# Mutating a nanobody against a VOC family protein

The target is a VOC family protein from Algoriphagus, or possibly one domain of it: MKKRVTGVGGIFFKVKDPAKTKDWYRKHLGLHTDDYGTTFEYRSSDNPEKKEFLQWSPMKDDTTYFKPSEKDFMINYCVENLEELVEELKKKASLF

The starting nanobody, numbered sequentially along its chain, is: QVQLQESGGGLVQAGGSLRLSCAASGRTFSLLNIGWFRQAPGKEREFVTAILALSGSTNYADSVKGRFTISRDNAKNTAYLQMNSLKPEDTAVYYCAGGQHGFPFREIFYDYWGQGTQVTVSS

Computed backbone of the complex, before any changes:
């Protein structure tokens, strides 16, 4: 079966004070952060030669980065063929 | 493969305006996030702005908010950076970048890069 989602590319969540949140993770969990948060490098067991990146970022409560979603968090997925996936999802939406 | 080419750079007096263009070759431009980065002499390349392909969300570095506007025209496979109220500190080589990762703020998330166009703002 053709894979659509191949991994997680980002985890983002709203906080009151991103700098304070990053300091908490640095102090208590040892997470090294910069202005944008942390980028984790990983490799899937299916293709260990390919570097993958997961961005972890606390975001200010008033960010527009999540729009149109109104949720307090957002997850970005990695996909093998974005154009093909978008067309498949359009077909499913039209069947509603 | 996607190839990106910037144009529209030049010399402009402080307070002036320029519009940069980023023309893309390829048939997937509509799914490509577009970012603008800049590098001043002796400094590291820095994020300026980006527009996400799927959401249309735009993001701006604090130093350019209110002065710069990013836009895209998928029919023309072109993105634009409108730069108003230019300052001498905006002097840099401006790079257009394209990628499909949903976090647009870092260079590592862009797979395609233009060669750059020089913007010089005189005082």
């Amino acid at each position: 079966m053709k894979k659509r989602v191949t991994g997680v590319g980002g985890i983002f969540f709203k906080v009151k004070d991103p700098a304070k949140t990053k300091d908490w993770y640095r102090k208590h969990l040892g997470l090294h952060t910069d202005d944008y948060g942390t980028t984790f490098e990983y490799r899937s067991s299916d293709n260990p030669e390919k570097k993958e990146f997961l961005q972890w970022s606390p975001m200010k409560d008033d960010t527009t980065y999540f729009k149109p979603s109104e949720k307090d968090f957002m997850i970005n997925y990695c996909v093998e063929n974005l154009e093909e996936l978008v067309e498949e999802l359009k077909k499913k939406a039209s069947l509603f | 493969q996607v190839q990106l080419q910037e144009s529209g750079g030049g010399l402009v007096q402080a307070g002036g305006s320029l519009r940069l263009s980023c023309a893309a070759s390829g048939r997937t431009f509509s799914l490509l996030n577009i970012g603008w980065f800049r590098q001043a002499p002796g400094k590291e390349r820095e994020f300026v702005t980006a527009i996400l392909a799927l959401s249309g969300s735009t993001n701006y570095a604090d130093s350019v908010k209110g002065r710069f506007t990013i836009s895209r025209d998928n029919a023309k496979n072109t993105a634009y950076l409108q730069m108003n109220s230019l300052k001498p500190e905006d002097t840099a080589v401006y790079y257009c970048a394209g990628g499909q990762h949903g976090f647009p703020f870092r260079e590592i998330f862009y797979d395609y890069w233009g060669q750059g166009t020089q913007v010089t703002v005189s005082s």

All structures and binding effects described here are computed by a model rather than measured.

1. What follows from mutating the binder's L to F at position 54, in CDR2, and F to G at position 105, in CDR3? Binding is predicted to weaken. Originally L54 only grazes the target's L82, while F105 rests against its Y36. The variant cannot be placed with confidence. Glycine removes a ring and may loosen the loop, but either mutation could be responsible.

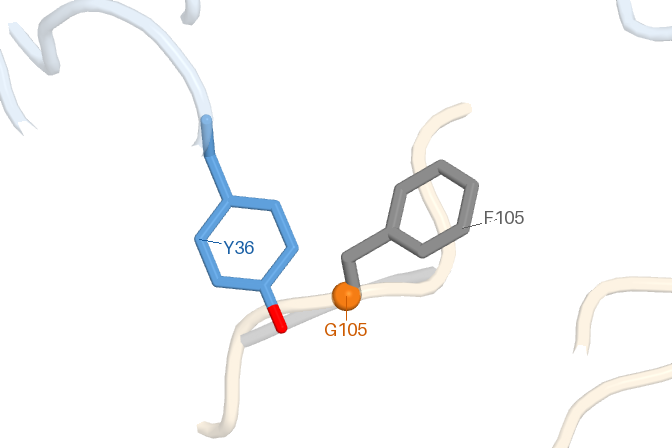
F to G at position 105 beside the target's Y36, with the old side chain in gray, the new in orange and target residues in blue. These views use one predicted model apiece and draw its polar contacts as dashes; some don't hold up in repeat predictions, and the text doesn't count them.

2. How does the starting design respond to G to S at position 102 and F to T at position 105, both in CDR3? The result is a predicted loss. The backbone of the binder's G102 normally hydrogen-bonds to the target's Y65 and N76, and the variant has no reliable modelled arrangement. Serine may crowd that close approach, or threonine may cover the target's Y36 less well than phenylalanine.

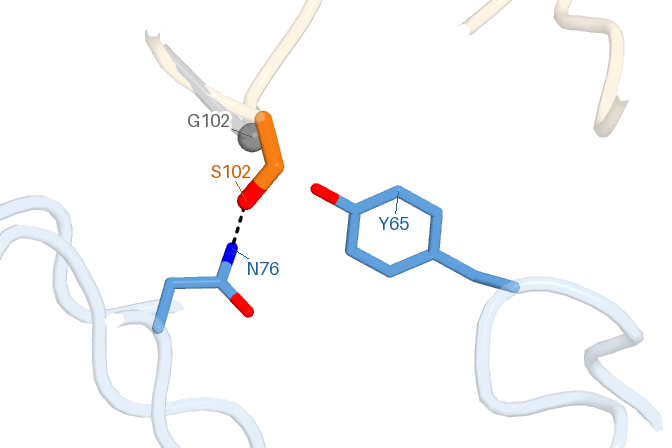
G to S at position 102, with the target's Y65 and N76.

3. What does R to E at position 106, in CDR3, do? It is predicted to impair binding. The arginine forms a salt bridge with the target's D34, lies against its Y36 and hydrogen-bonds to its T39. With glutamate, the model finds no convincing complex. A likely reason is repulsion between the new negative charge and D34.

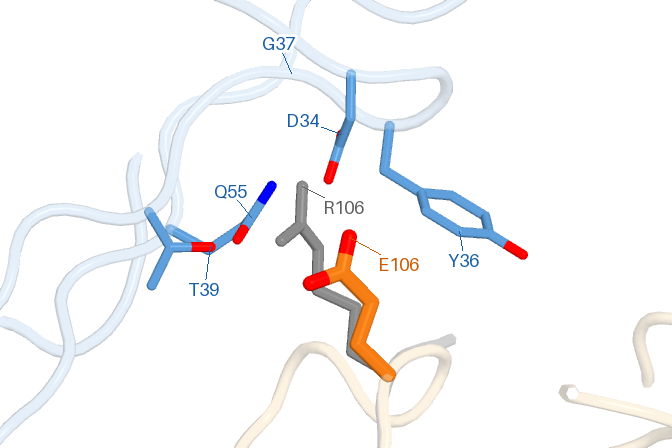
R to E at position 106, with the target's D34, Y36 and T39.

4. How does a CDR3 with Q to I at position 100 and I to N at position 108 fare? It underperforms in silico. The binder's Q100 hardly reaches the target's L82, whereas I108 sits against the target's F53. The variant's placement is uncertain. A polar amide may suit that aromatic surface poorly, though its effect cannot be separated from the change at 100.

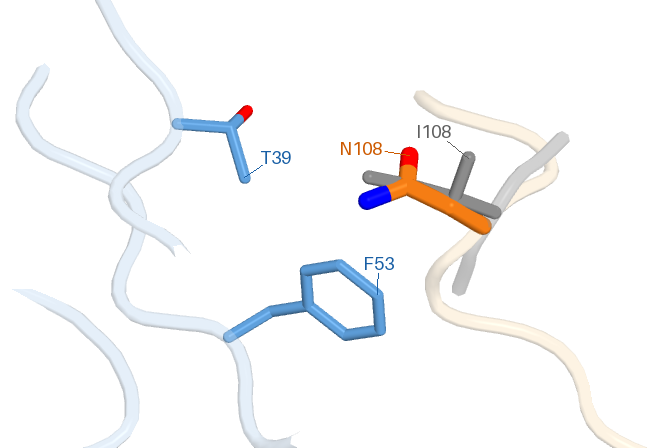
I to N at position 108, with the target's T39 and F53.

5. What happens with G to L at position 102 and F to L at position 103? The nanobody is less likely to bind, by the model. Its F103, in CDR3, normally contacts the target's F12, Y36, Q55 and Y65, and the backbones of both mutated residues hydrogen-bond to Y65. No dependable structure emerges. Leucine may be too bulky in place of glycine, though the change at 103 could also contribute.

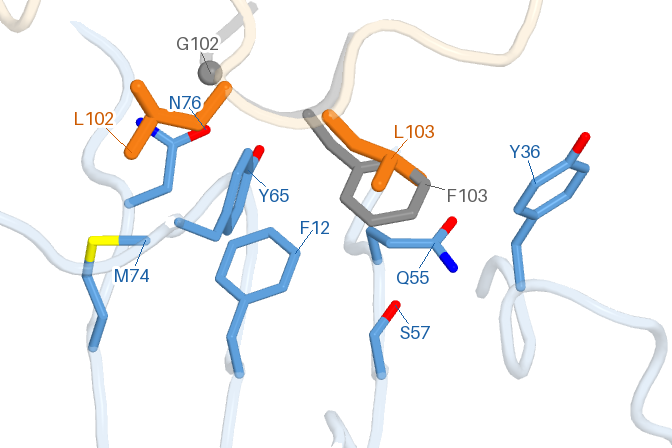
G to L at position 102 and F to L at position 103, with the target's F12, Y36, Q55, Y65 and N76.

6. What about F to V at position 103 alone? Predicted binding is about the same. Valine still meets the target's F12 and Q55 but gives up the contacts with Y36 and Y65. The binder's H101 loses its hydrogen bond to the backbone of the target's G9, while F105 picks up the target's M59, perhaps compensating. A ring at 103 appears dispensable.

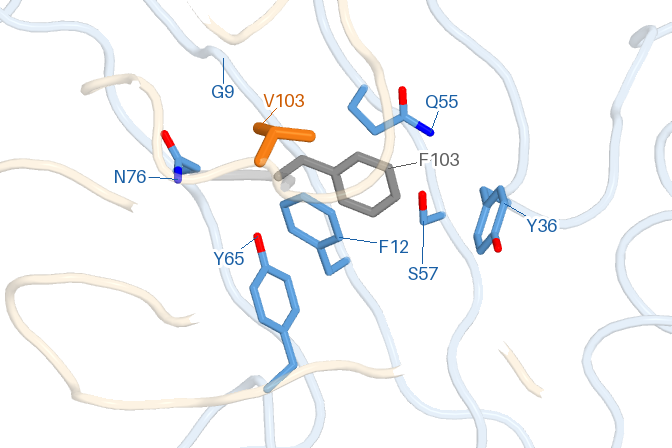
F to V at position 103, with the target's F12, Y36, Q55 and Y65.

7. What is the effect of S to K at position 55, in CDR2? The variant ties with the running best in silico. Serine only brushes the target's K67 and P68, whereas lysine hydrogen-bonds to the backbone of its Y65 and K67. The binder's R106 also gains contact with the target's Q55. However, the binder's L52 leaves Y65 and its S57 loses a hydrogen bond to the backbone of the target's T64, so the changes may cancel.

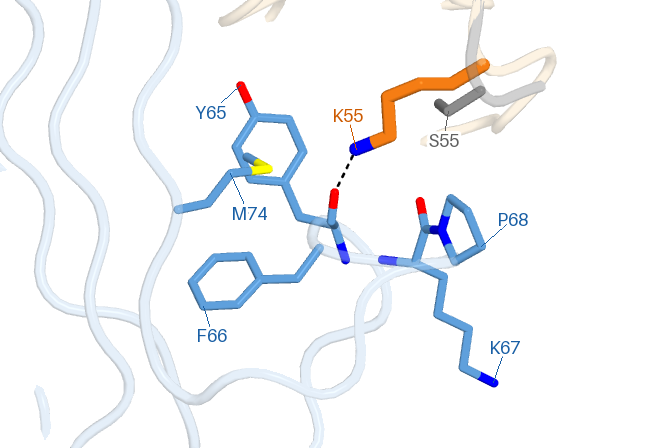
S to K at position 55, with the target's Y65, K67 and P68.

8. How do L to P at position 54 and F to L at position 103 work together? They give a predicted loss. The binder's L54 has only a marginal contact with the target's L82, F103 has a broad one around the target's F12 and Y65, and the variant docks without confidence. Since valine is tolerated at 103, proline distorting CDR2 is a plausible cause, but leucine at 103 is not cleared.

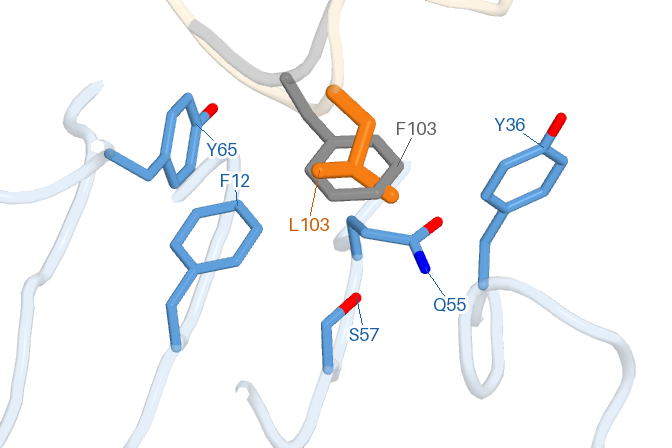
F to L at position 103, with the target's F12, Y36, Q55 and Y65.

9. What comes of F to G at position 105 with R to Y at position 106? This variant is predicted to bind more weakly. Both original CDR3 residues lean on the target's Y36, and the arginine also pairs with its D34. The new contacts cannot be read reliably. Glycine at 105 again accompanies a predicted loss, which hints that a side chain matters there without isolating the effect.

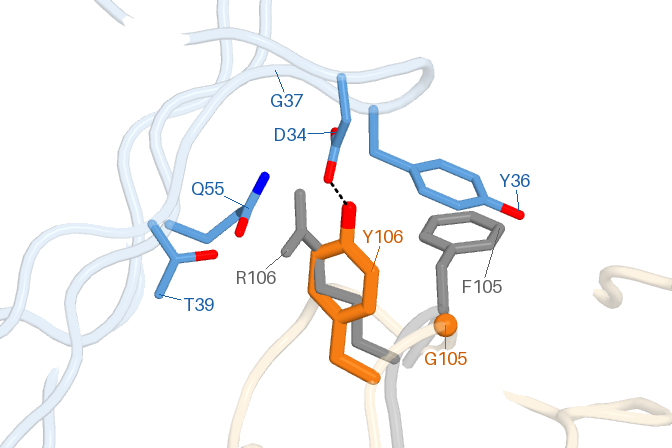
F to G at position 105 and R to Y at position 106, with the target's D34, Y36 and T39.

10. What if CDR3 takes P to T at position 104 and F to D at position 109? The pair is predicted to impair binding. The binder's P104 lies against the target's Y65, and F109 against the target's F53 and Q55. The model settles on no clear complex. Threonine may relax a turn held by proline, and aspartate brings a charge to an aromatic surface; either could be costly.

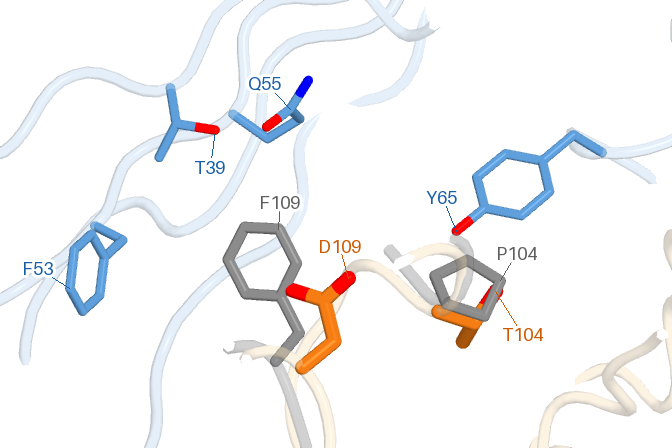
P to T at position 104 and F to D at position 109, with the target's F53, Q55 and Y65.

11. How does S to A at position 57, in CDR2, combine with R to Y at position 106? Predicted binding hardly moves. Alanine drops serine's hydrogen bond to the target's T64, but the backbone of the binder's T58 makes one instead, and Q100 settles against the target's L82. Tyrosine trades arginine's salt bridge and T39 bond for hydrogen bonds to the target's D34 and Y36 backbone, while lying against D34, Y36 and Q55. Its tolerance here points further toward the glycine in variant 9.

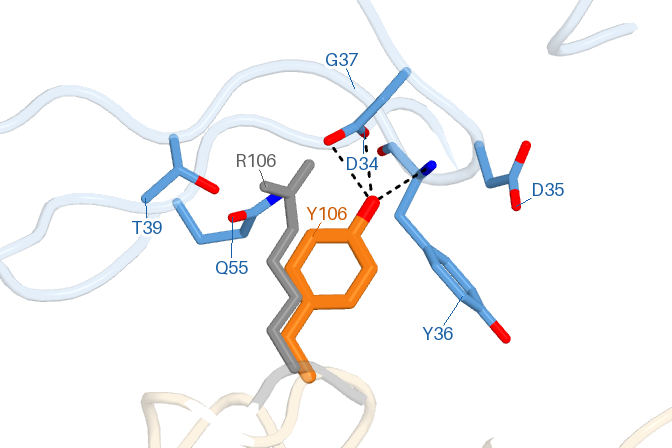
R to Y at position 106, with the target's D34, Y36 and Q55.

12. What does R to H at position 106 do by itself? It is roughly neutral in silico. Histidine keeps the contact with the target's Y36 but not the bonds to D34 and T39, and the binder's I108 slips off the target's F53. The contacts do not explain why this costs so little. It does suggest that glutamate's problem is its negative charge more than the missing salt bridge.

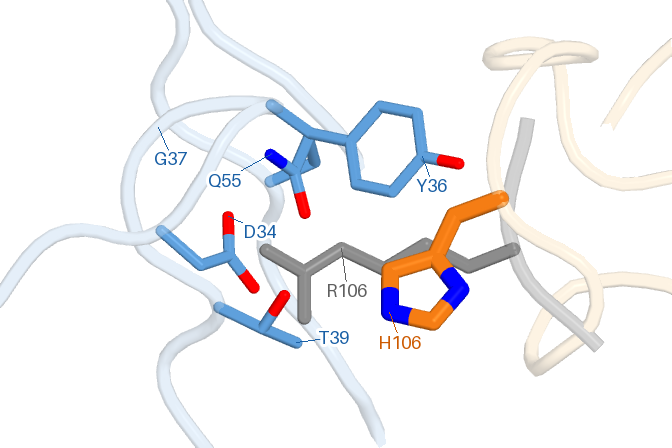
R to H at position 106, with the target's D34, Y36 and T39.

13. How does S to Q at position 57 compare? The nanobody is about as likely to bind, by the model. The longer glutamine keeps the hydrogen bond to the backbone of the target's T64, and both bonds to the backbone of Y65 and rests against that residue. The binder's L52 loses its own contact with Y65, which may offset the addition.

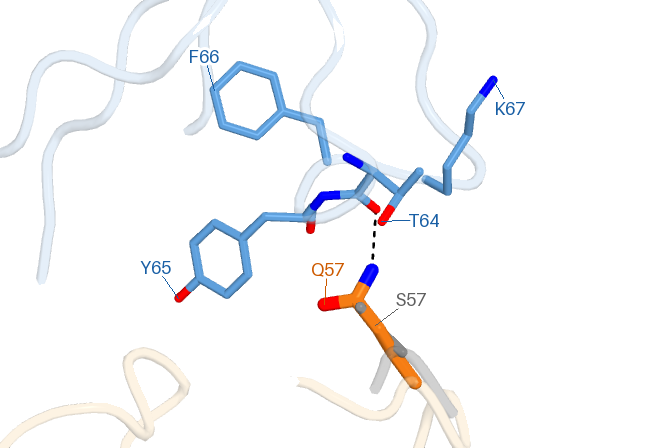
S to Q at position 57, with the target's T64 and Y65.

14. What results from P to M at position 104? The variant underperforms in silico. Proline sits against the target's Y65, while the methionine version has no trustworthy placement. Since methionine is also hydrophobic, the likely missing feature is proline's ring, which constrains the CDR3 backbone.

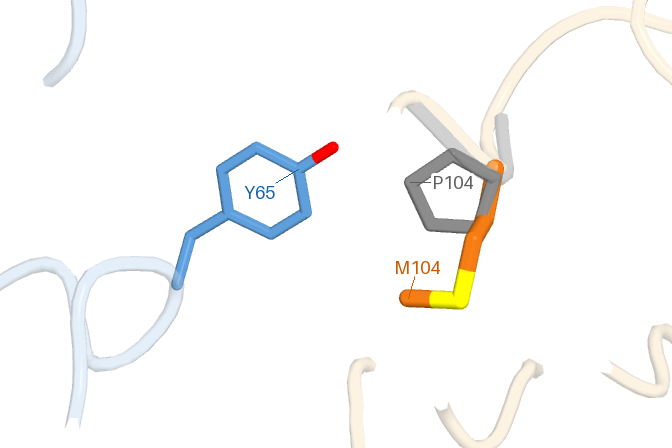
P to M at position 104, with the target's Y65.

15. What happens with F to Y at both positions 103 and 105? Predicted binding stays level. The binder's Y103 keeps phenylalanine's contacts and adds hydrogen bonds to the target's S57 and Y36 backbone, and Y105 stays against Y36. The binder's own S57 loses its bond to the target's T64. The new hydrogen bonds may do little more than repay the cost of taking a hydroxyl out of water.

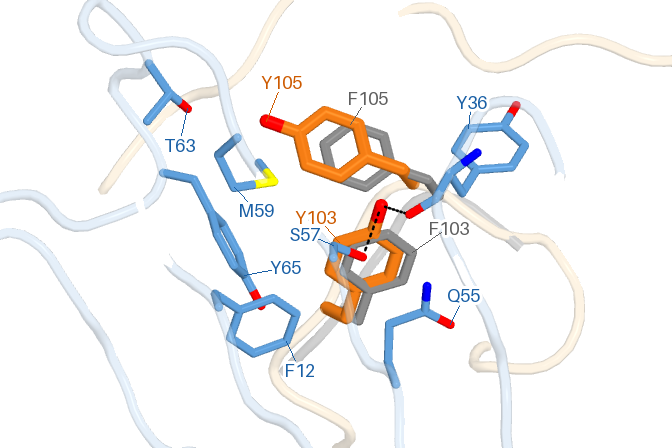
F to Y at positions 103 and 105, with the target's F12, Y36, S57 and Y65.

16. What does F to M at position 109, in CDR3, do? It brings a predicted gain and becomes the running best. Phenylalanine contacts the target's F53 and Q55; methionine keeps only F53, and the binder's R106 now hydrogen-bonds to Q55. A slimmer, flexible side chain may preserve the hydrophobic contact while leaving Q55 free for a polar partner.

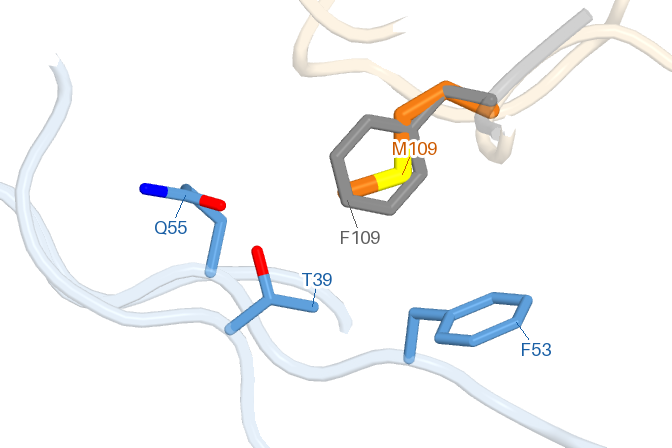
F to M at position 109, with the target's F53 and Q55.

17. With M109 carried forward, how do P to L at position 104 and I to V at position 108 fare? They are predicted to impair binding. The original residues meet the target's Y65 and F53, respectively, and the variant's structure is too uncertain to read. Removing proline fits the outcome of variant 14, although the shorter valine may also reach F53 less well.

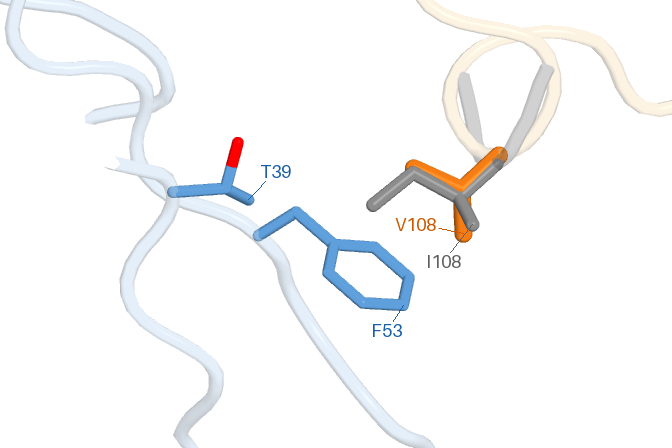
I to V at position 108, with the target's T39 and F53.

18. What does F to K at position 103 do to the running best? It causes a large predicted loss. Phenylalanine nestles among the target's F12, Y36, Q55 and Y65, whereas lysine yields no credible complex. As valine and tyrosine are tolerated, the likely difficulty is burying a charge in this largely aromatic site.

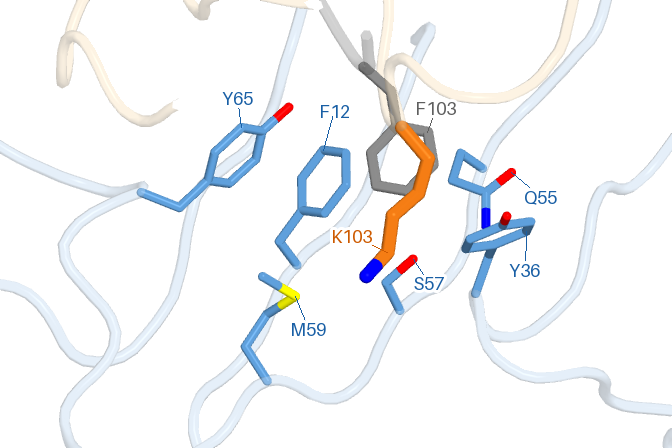
F to K at position 103, with the target's F12, Y36, Q55 and Y65.

19. How does the running best respond to S to Y at position 57 and R to K at position 106? It is predicted to bind much more tightly, and both mutations are kept. Serine by now only skims the target's T64 and Y65, while tyrosine lies against both. Lysine retains arginine's interactions with the target's D34, Y36 and T39 but not Q55. The binder's L31 gains the target's V86, while L54 and P104 lose contact with the target's L82 and Y65, respectively. The added aromatic surface is a plausible explanation, but neither mutation is tested alone.

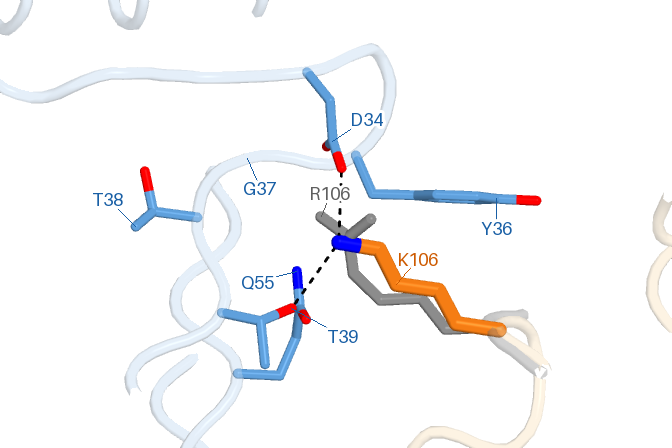
R to K at position 106, with the target's D34, Y36, T39 and Q55.

The best design overall is variant 19, which carries Y57, K106 and M109. It has a confidently modelled interface and far outperforms the starting design in silico. Its sequence is: QVQLQESGGGLVQAGGSLRLSCAASGRTFSLLNIGWFRQAPGKEREFVTAILALSGYTNYADSVKGRFTISRDNAKNTAYLQMNSLKPEDTAVYYCAGGQHGFPFKEIMYDYWGQGTQVTVSS

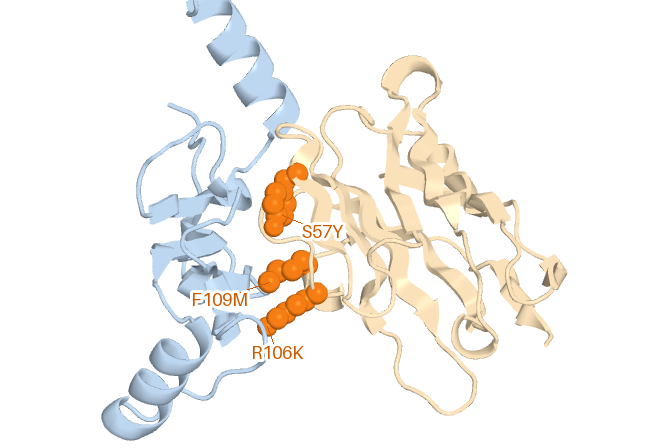
The whole final complex, with the target in pale blue, the binder in pale orange and side chains that differ from the start as orange spheres.

The predictions favor a binder whose CDR3 carries most of the interface. Position 103 suits an uncharged side chain among the target's F12, Y36, Q55 and Y65: phenylalanine, tyrosine and valine perform similarly, though leucine appears only in paired mutations with predicted losses. The best design has an aromatic residue at 105 against the target's Y36 and Y65, and hydrophobic residues at 108 and 109 against its F53, with methionine preferred to phenylalanine at 109. Position 106, facing the target's D34, accepts arginine, lysine, histidine or tyrosine. The model also favors keeping P104, probably for loop shape, and G102, whose backbone bonds to the target's Y65 and N76. The binder's H101, never mutated, bonds to the backbone of the target's G9 and F53.

Outside CDR3, the predictions favor tyrosine at 57 against the target's T64 and Y65, at least alongside K106. In CDR1, L31 covers the target's helical L82, E83 and V86, and R27 forms a salt bridge with E83, though neither is varied.

The clearest things to avoid, by the model, are lysine at 103, glutamate at 106 and replacing the proline at 104. Larger residues at 102, small ones at 105, polar or charged ones at 108 and 109, and phenylalanine or proline at 54 are also suspect, on the weaker evidence of paired mutations.